# Fitting a minibinder to the bacillibactin transport regulator

How do you hold on to a protein surface that is greasy in the middle and charged around the edges? Nonpolar side chains gain from being hidden from water, while charged ones pay to leave it, and here the two kinds sit a helical turn apart. That is the problem posed by our target, the bacillibactin transport regulator from Hyphomicrobiales.

Here is the target sequence: MPTNALTVDPRTSRFQLTDIDGATSSEVSRLLLGAMTCIERDEASAIDLVRKASSLLGAQGNGNGTGARVASGGLARWQIKRVEAHIEDRISHSISVDELARLANLSTSYFSTAFKVSFGVSPHTYVVRRRVEHAKARMLETNAPLCEIALDCGMADQAHLSRVFRRMTGATPSAWRRHRLLAKPAQASETAETALRTV

And here is our starting minibinder, with 79 residues and four helices: SMAKRFVKLFAENPPENIFDVLDMMHEAAQEMSKKEKRELLRFLKRMLRVFKRDEPDAPLVKMAIAMLEDMIKDIEENQ

Nothing here is measured in a lab: the structures are computed, and each effect is judged from a prediction model's assessment of the interface. We build each mutant on the best design so far and compare it with that design.

## The end of helix 3 and the first loop

Let's begin with D54Y. The binder's D54 sits at the end of helix 3, where it forms a salt bridge with the target's R51. Here's the takeaway for D54Y: predicted binding deteriorates. The mutant cannot be placed on the target with confidence, so we can't say what the tyrosine touches. Probably a bulky, neutral ring is a poor substitute for a carboxylate facing an arginine. We keep D54.

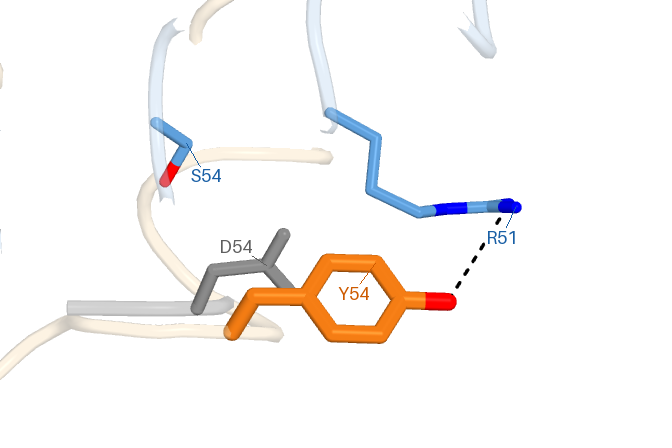
Here is D54Y beside the target's R51 and S54, with the old side chain in gray, the new one in orange and target residues in blue. Throughout, dashed lines are the polar contacts of just the one model drawn; the description keeps to bonds found in a majority of the models.

Next is P15R, in the loop after the binder's first helix, where the proline just grazes the target's S29. The sequence containing P15R is predicted to bind more loosely. Its position on the target is uncertain, and so faint a contact hardly explains the loss. Proline restricts the backbone, so it may be holding this loop in shape. It stays.

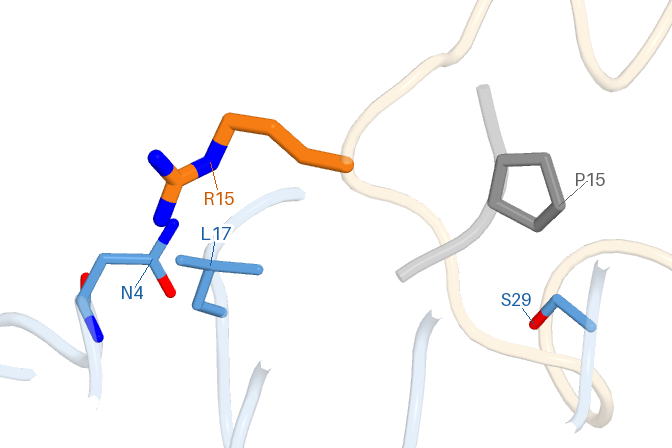
P15R is laid onto the earlier design's pose, with the target's N4, L17 and S29.

## The middle of the interface

Now consider M47E. This methionine, on the binder's helix 3, rests against the target's L32 and V50. Predicted affinity after M47E is sharply reduced. No reliable arrangement of the complex emerges, but the chemistry suggests a reason: a glutamate here would have to shed its water among hydrocarbon side chains that offer its charge nothing in return. We keep M47.

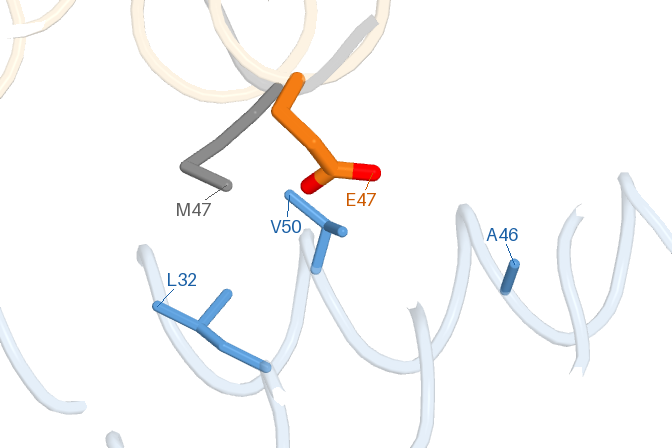
M47E is superimposed on the earlier design's pose, among the target's L32, A46 and V50.

On the binder's helix 2 we have V21T, at a valine that leans on the target's S29. The takeaway for V21T: modelled binding improves. The threonine makes a hydrogen bond to that serine. The binder also shifts, and its F19 and M63 lose their packing against the target's W78. Threonine is about the size of valine, so its hydroxyl plausibly adds a grip that valine lacks, though the shift may contribute. We carry V21T forward.

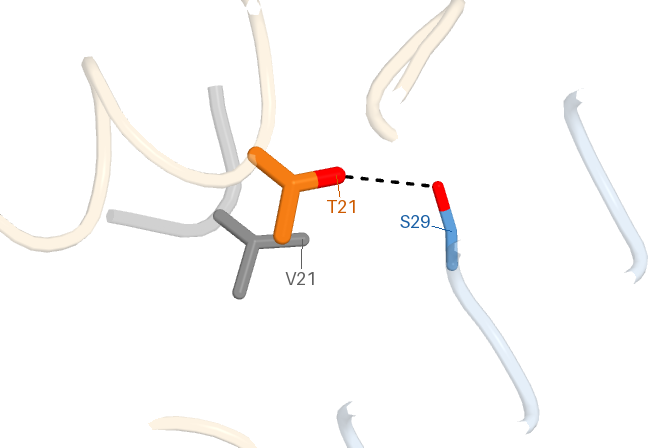
V21T appears next to the target's S29.

## Helix 3 and the acidic edge

E39A changes a glutamate on the binder's helix 3 that lies close to the target's E40. The sequence containing E39A is expected to bind more tightly. The binder settles a little differently, and the alanine only brushes that target glutamate. With so little contact, the likely benefit is relief from repulsion between two negative charges. E39A joins the best design so far.

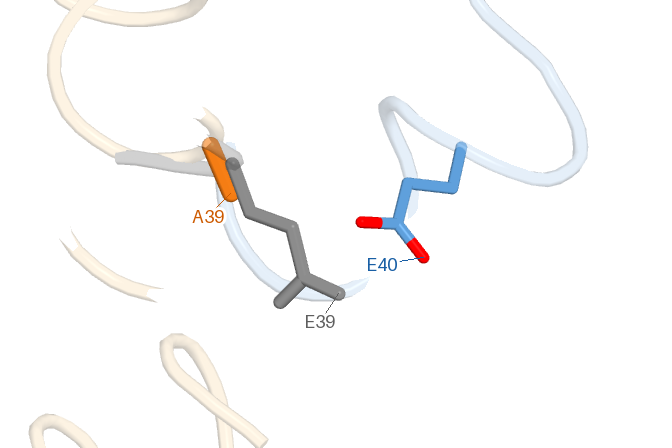
E39A is shown with the target's E40.

Two turns along the helix comes R46L. The binder's arginine forms a salt bridge with the target's E43 and lies against the target's I47. Computed affinity after R46L is improved, and we keep the mutation. The leucine nestles among the target's I39, E43, I47 and V50.

Notice what its neighbours do. The binder's R42 takes over the salt bridge to the target's E43 and also meets the target's I39, while the binder's F43 trades the target's V50 for L32. My reading is that leucine extends the nonpolar core while another arginine looks after the charge.

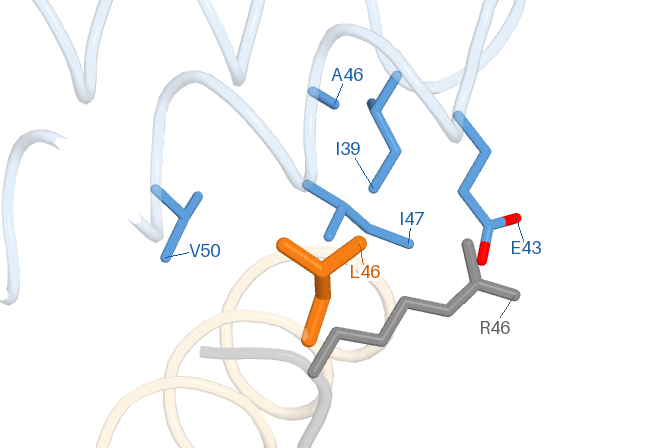
R46L is surrounded by the target's I39, E43, A46, I47 and V50.

## Around the rim

Over on helix 4, M67L replaces a binder methionine that lies against the target's W78. Here's the takeaway for M67L: predicted binding holds steady. The leucine finds no lasting contact, the binder shifts, and its D23 and D70 lose their links to the target's R77 and R82, respectively. Apparently these contacts add little. The best design so far keeps M67.

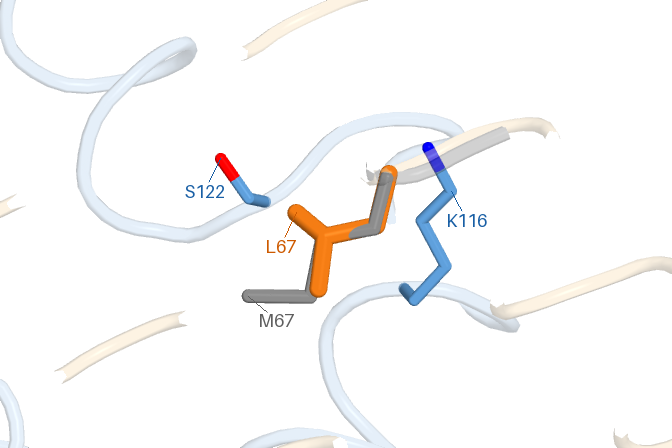
M67L is shown with the old binder laid onto the new pose, along with the target's K116 and S122.

What about R49K? This arginine on the binder's helix 3 makes only glancing contact with the target's E43. The sequence containing R49K is predicted to bind about as tightly as before. The lysine has no consistent partner, the pose moves, and the same links to the target's R77 and R82 drop away. Swapping one positive side chain for another probably matters little at so loose a contact. We stay with arginine.

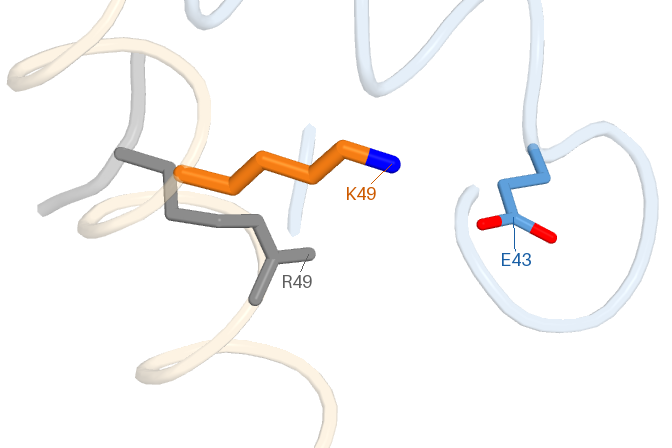
R49K is drawn with the target's E43.

P59L takes us to the start of the binder's helix 4, where proline lightly touches the target's G61 and N62. Modelled affinity after P59L is essentially unchanged. The leucine makes no stable contact. Elsewhere, the binder's E16 gains a backbone hydrogen bond to the target's S25, while its I18 and D70 lose packing against the target's L32 and R82. These small changes may cancel, and we leave the mutation behind.

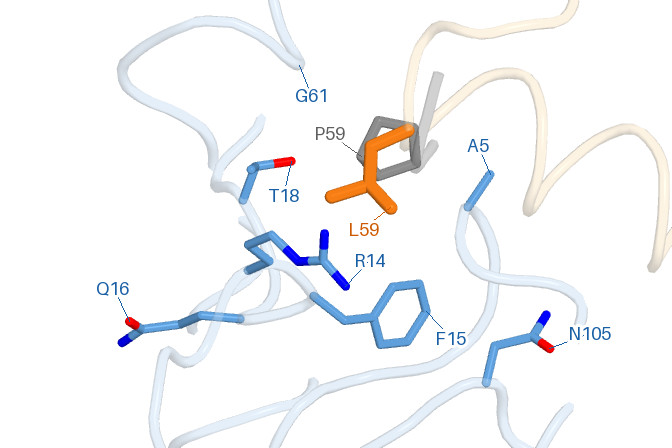
P59L is shown with target residues including R14, F15, Q16, G61 and N105.

## Helix 1 and its nonpolar partners

With F6W we enlarge a ring on the binder's first helix, one that sits against the target's M36. The takeaway for F6W: computed binding stays about level. Tryptophan meets the same methionine. Other contacts reshuffle: among them, the binder's N17 gains a backbone hydrogen bond to the target's S29, while its M2 and V7 come away from the target's M36 and L33. The larger ring seems to be accommodated without net benefit, so F6 remains.

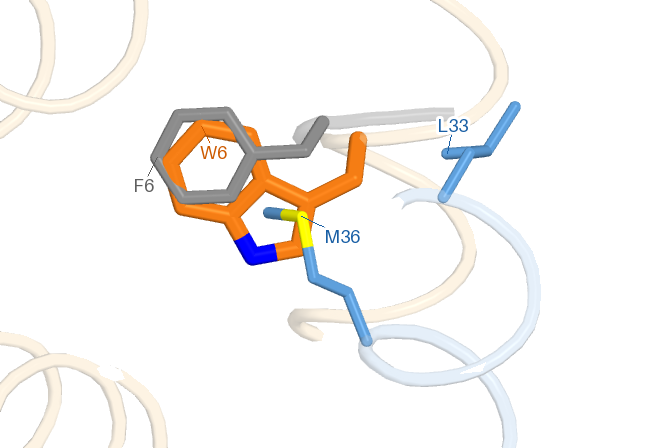
F6W appears with the target's L33 and M36, the old binder laid onto the new pose.

## Helix 4 and the connecting loops

Next, D70Y. This aspartate on the binder's helix 4 both touches the target's R82 and forms a salt bridge with it. The sequence containing D70Y is expected to bind with much the same tightness. Tyrosine lies against the target's W78 and R82, and the binder's D23 loses its bridge to the target's R77. The new packing may roughly repay the lost charge pairing. We retain D70.

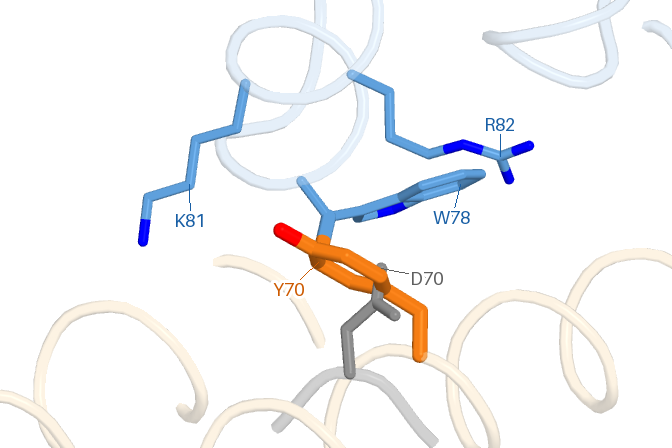
D70Y is shown with the target's W78, K81 and R82.

E55S alters the binder's loop after helix 3, where the glutamate skims the target's S54. Predicted affinity after E55S is about the same. Serine skims that residue too, and the links to the target's R77 and R82 are again lost. Neither side chain seems engaged enough to matter, and E55 stays.

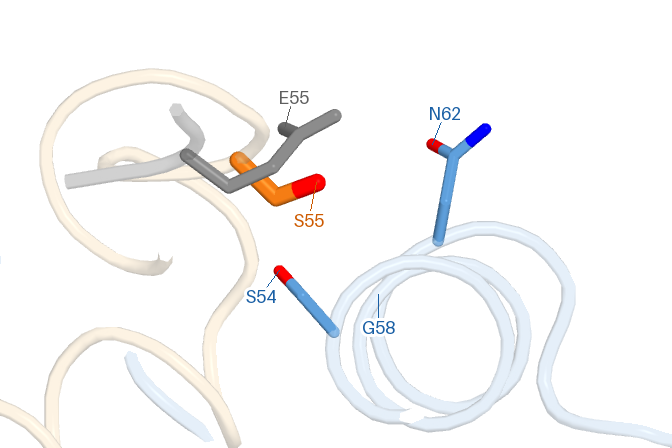
E55S is drawn with the target's S54, G58 and N62.

E16R reverses a charge in the binder's first loop, at a glutamate in faint contact with the target's S25. Here's the takeaway for E16R: modelled binding holds steady. Arginine only just reaches the target's S25 and S26, and the bridge from the binder's D23 to the target's R77 disappears. With light contact to neutral serines, there is presumably little reason to prefer either charge. We don't carry it forward.

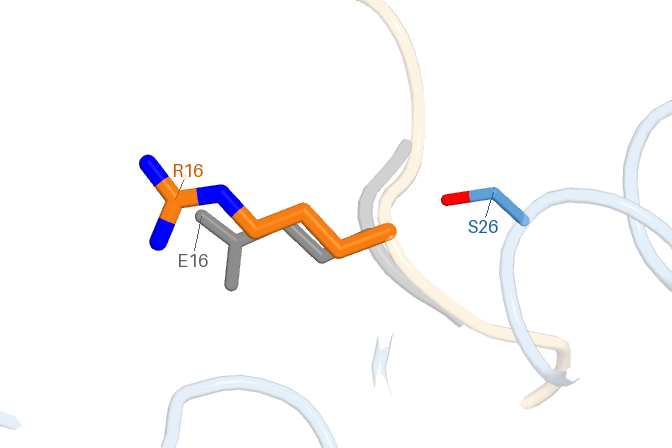
E16R is shown with the target's S26, the old binder laid onto the new pose.

## The target-facing sides of helices 2 and 4

We return to the binder's position 21 with T21M, replacing the threonine that hydrogen-bonds to the target's S29. The sequence containing T21M is predicted to bind more tightly. Methionine gives up the hydrogen bond but lies along the target's S29 and reaches its L32, while the binder's D23 loses its bridge to the target's R77.

So the predictions put threonine above valine, and methionine above both. A reasonable inference is that a short side chain here benefits from a hydrogen bond, but a long, flexible one gains more by reaching the nonpolar patch. We adopt M21.

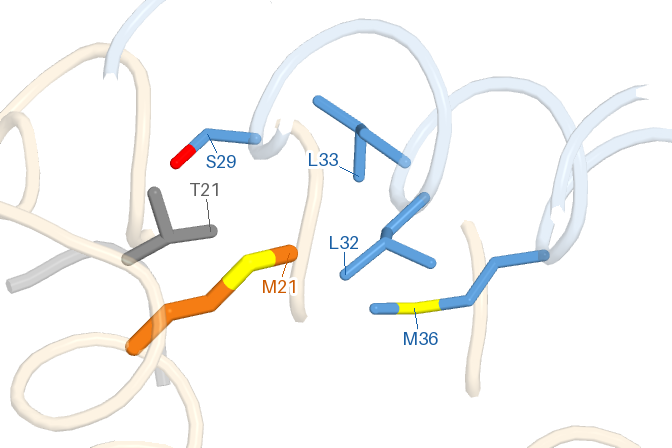
T21M is shown among the target's S29, L32, L33 and M36.

A64S adds a hydroxyl on the binder's helix 4, where alanine makes slight contact with the target's L57. Computed affinity after A64S is effectively unchanged. Serine's contact is just as slight. The binder's F51 picks up the target's L57, and its A58 lets go of the target's G58. So small a substitution seems simply to be tolerated, and we keep A64.

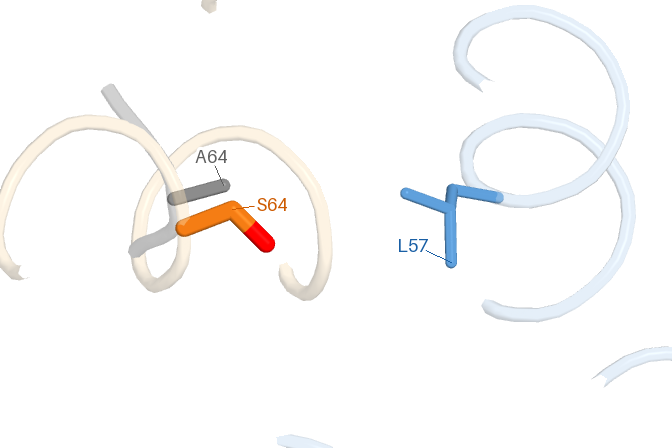
A64S appears beside the target's L57.

## The interface as a whole

The best design overall differs from the start by V21M, E39A and R46L. Its predicted binding is far better than the starting design's, and its interface is modelled with confidence.

Here is its sequence: SMAKRFVKLFAENPPENIFDMLDMMHEAAQEMSKKEKRALLRFLKLMLRVFKRDEPDAPLVKMAIAMLEDMIKDIEENQ

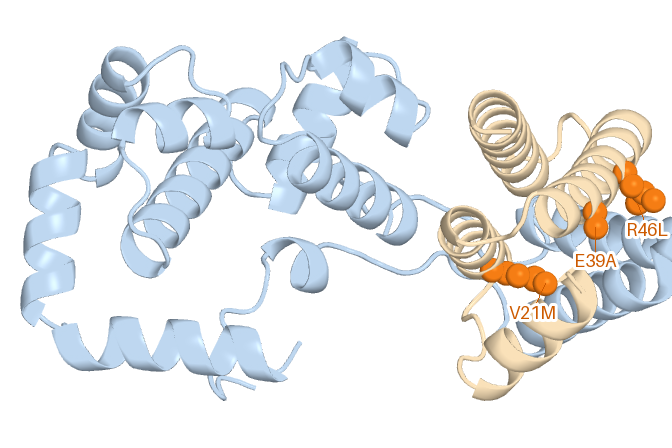
In the whole final complex, the target is pale blue, the binder is pale orange, and the side chains that differ from the start are orange spheres.

So what does this target want? The predictions favor nonpolar cover for its L32, I39, I47 and V50. On the binder, that means methionine at positions 21 and 47 and leucine at 46, alongside F43. In the model, the binder's helix 1 also covers the target's L33 and M36, and its I18, L60 and V61 gather around the target's L57, though most of those positions go untested.

At the edges, the predictions favor attention to the neighbouring charge. Keep the binder's D54 opposite the target's R51, and use a small, neutral residue at binder position 39, beside the target's E40. The binder's R42 and R49 can pair with the target's E43, leaving position 46 free for packing. The single substitutions at binder positions 6, 16, 49, 55, 59, 64, 67 and 70 make little predicted difference.

As for what to avoid, the predictions argue against burying a carboxylate at binder position 47, setting an acid against the target's E40, and trading the binder's D54 for tyrosine or its loop proline P15 for arginine. They favor a binder that covers the greasy middle and meets the charges beside it without repelling them.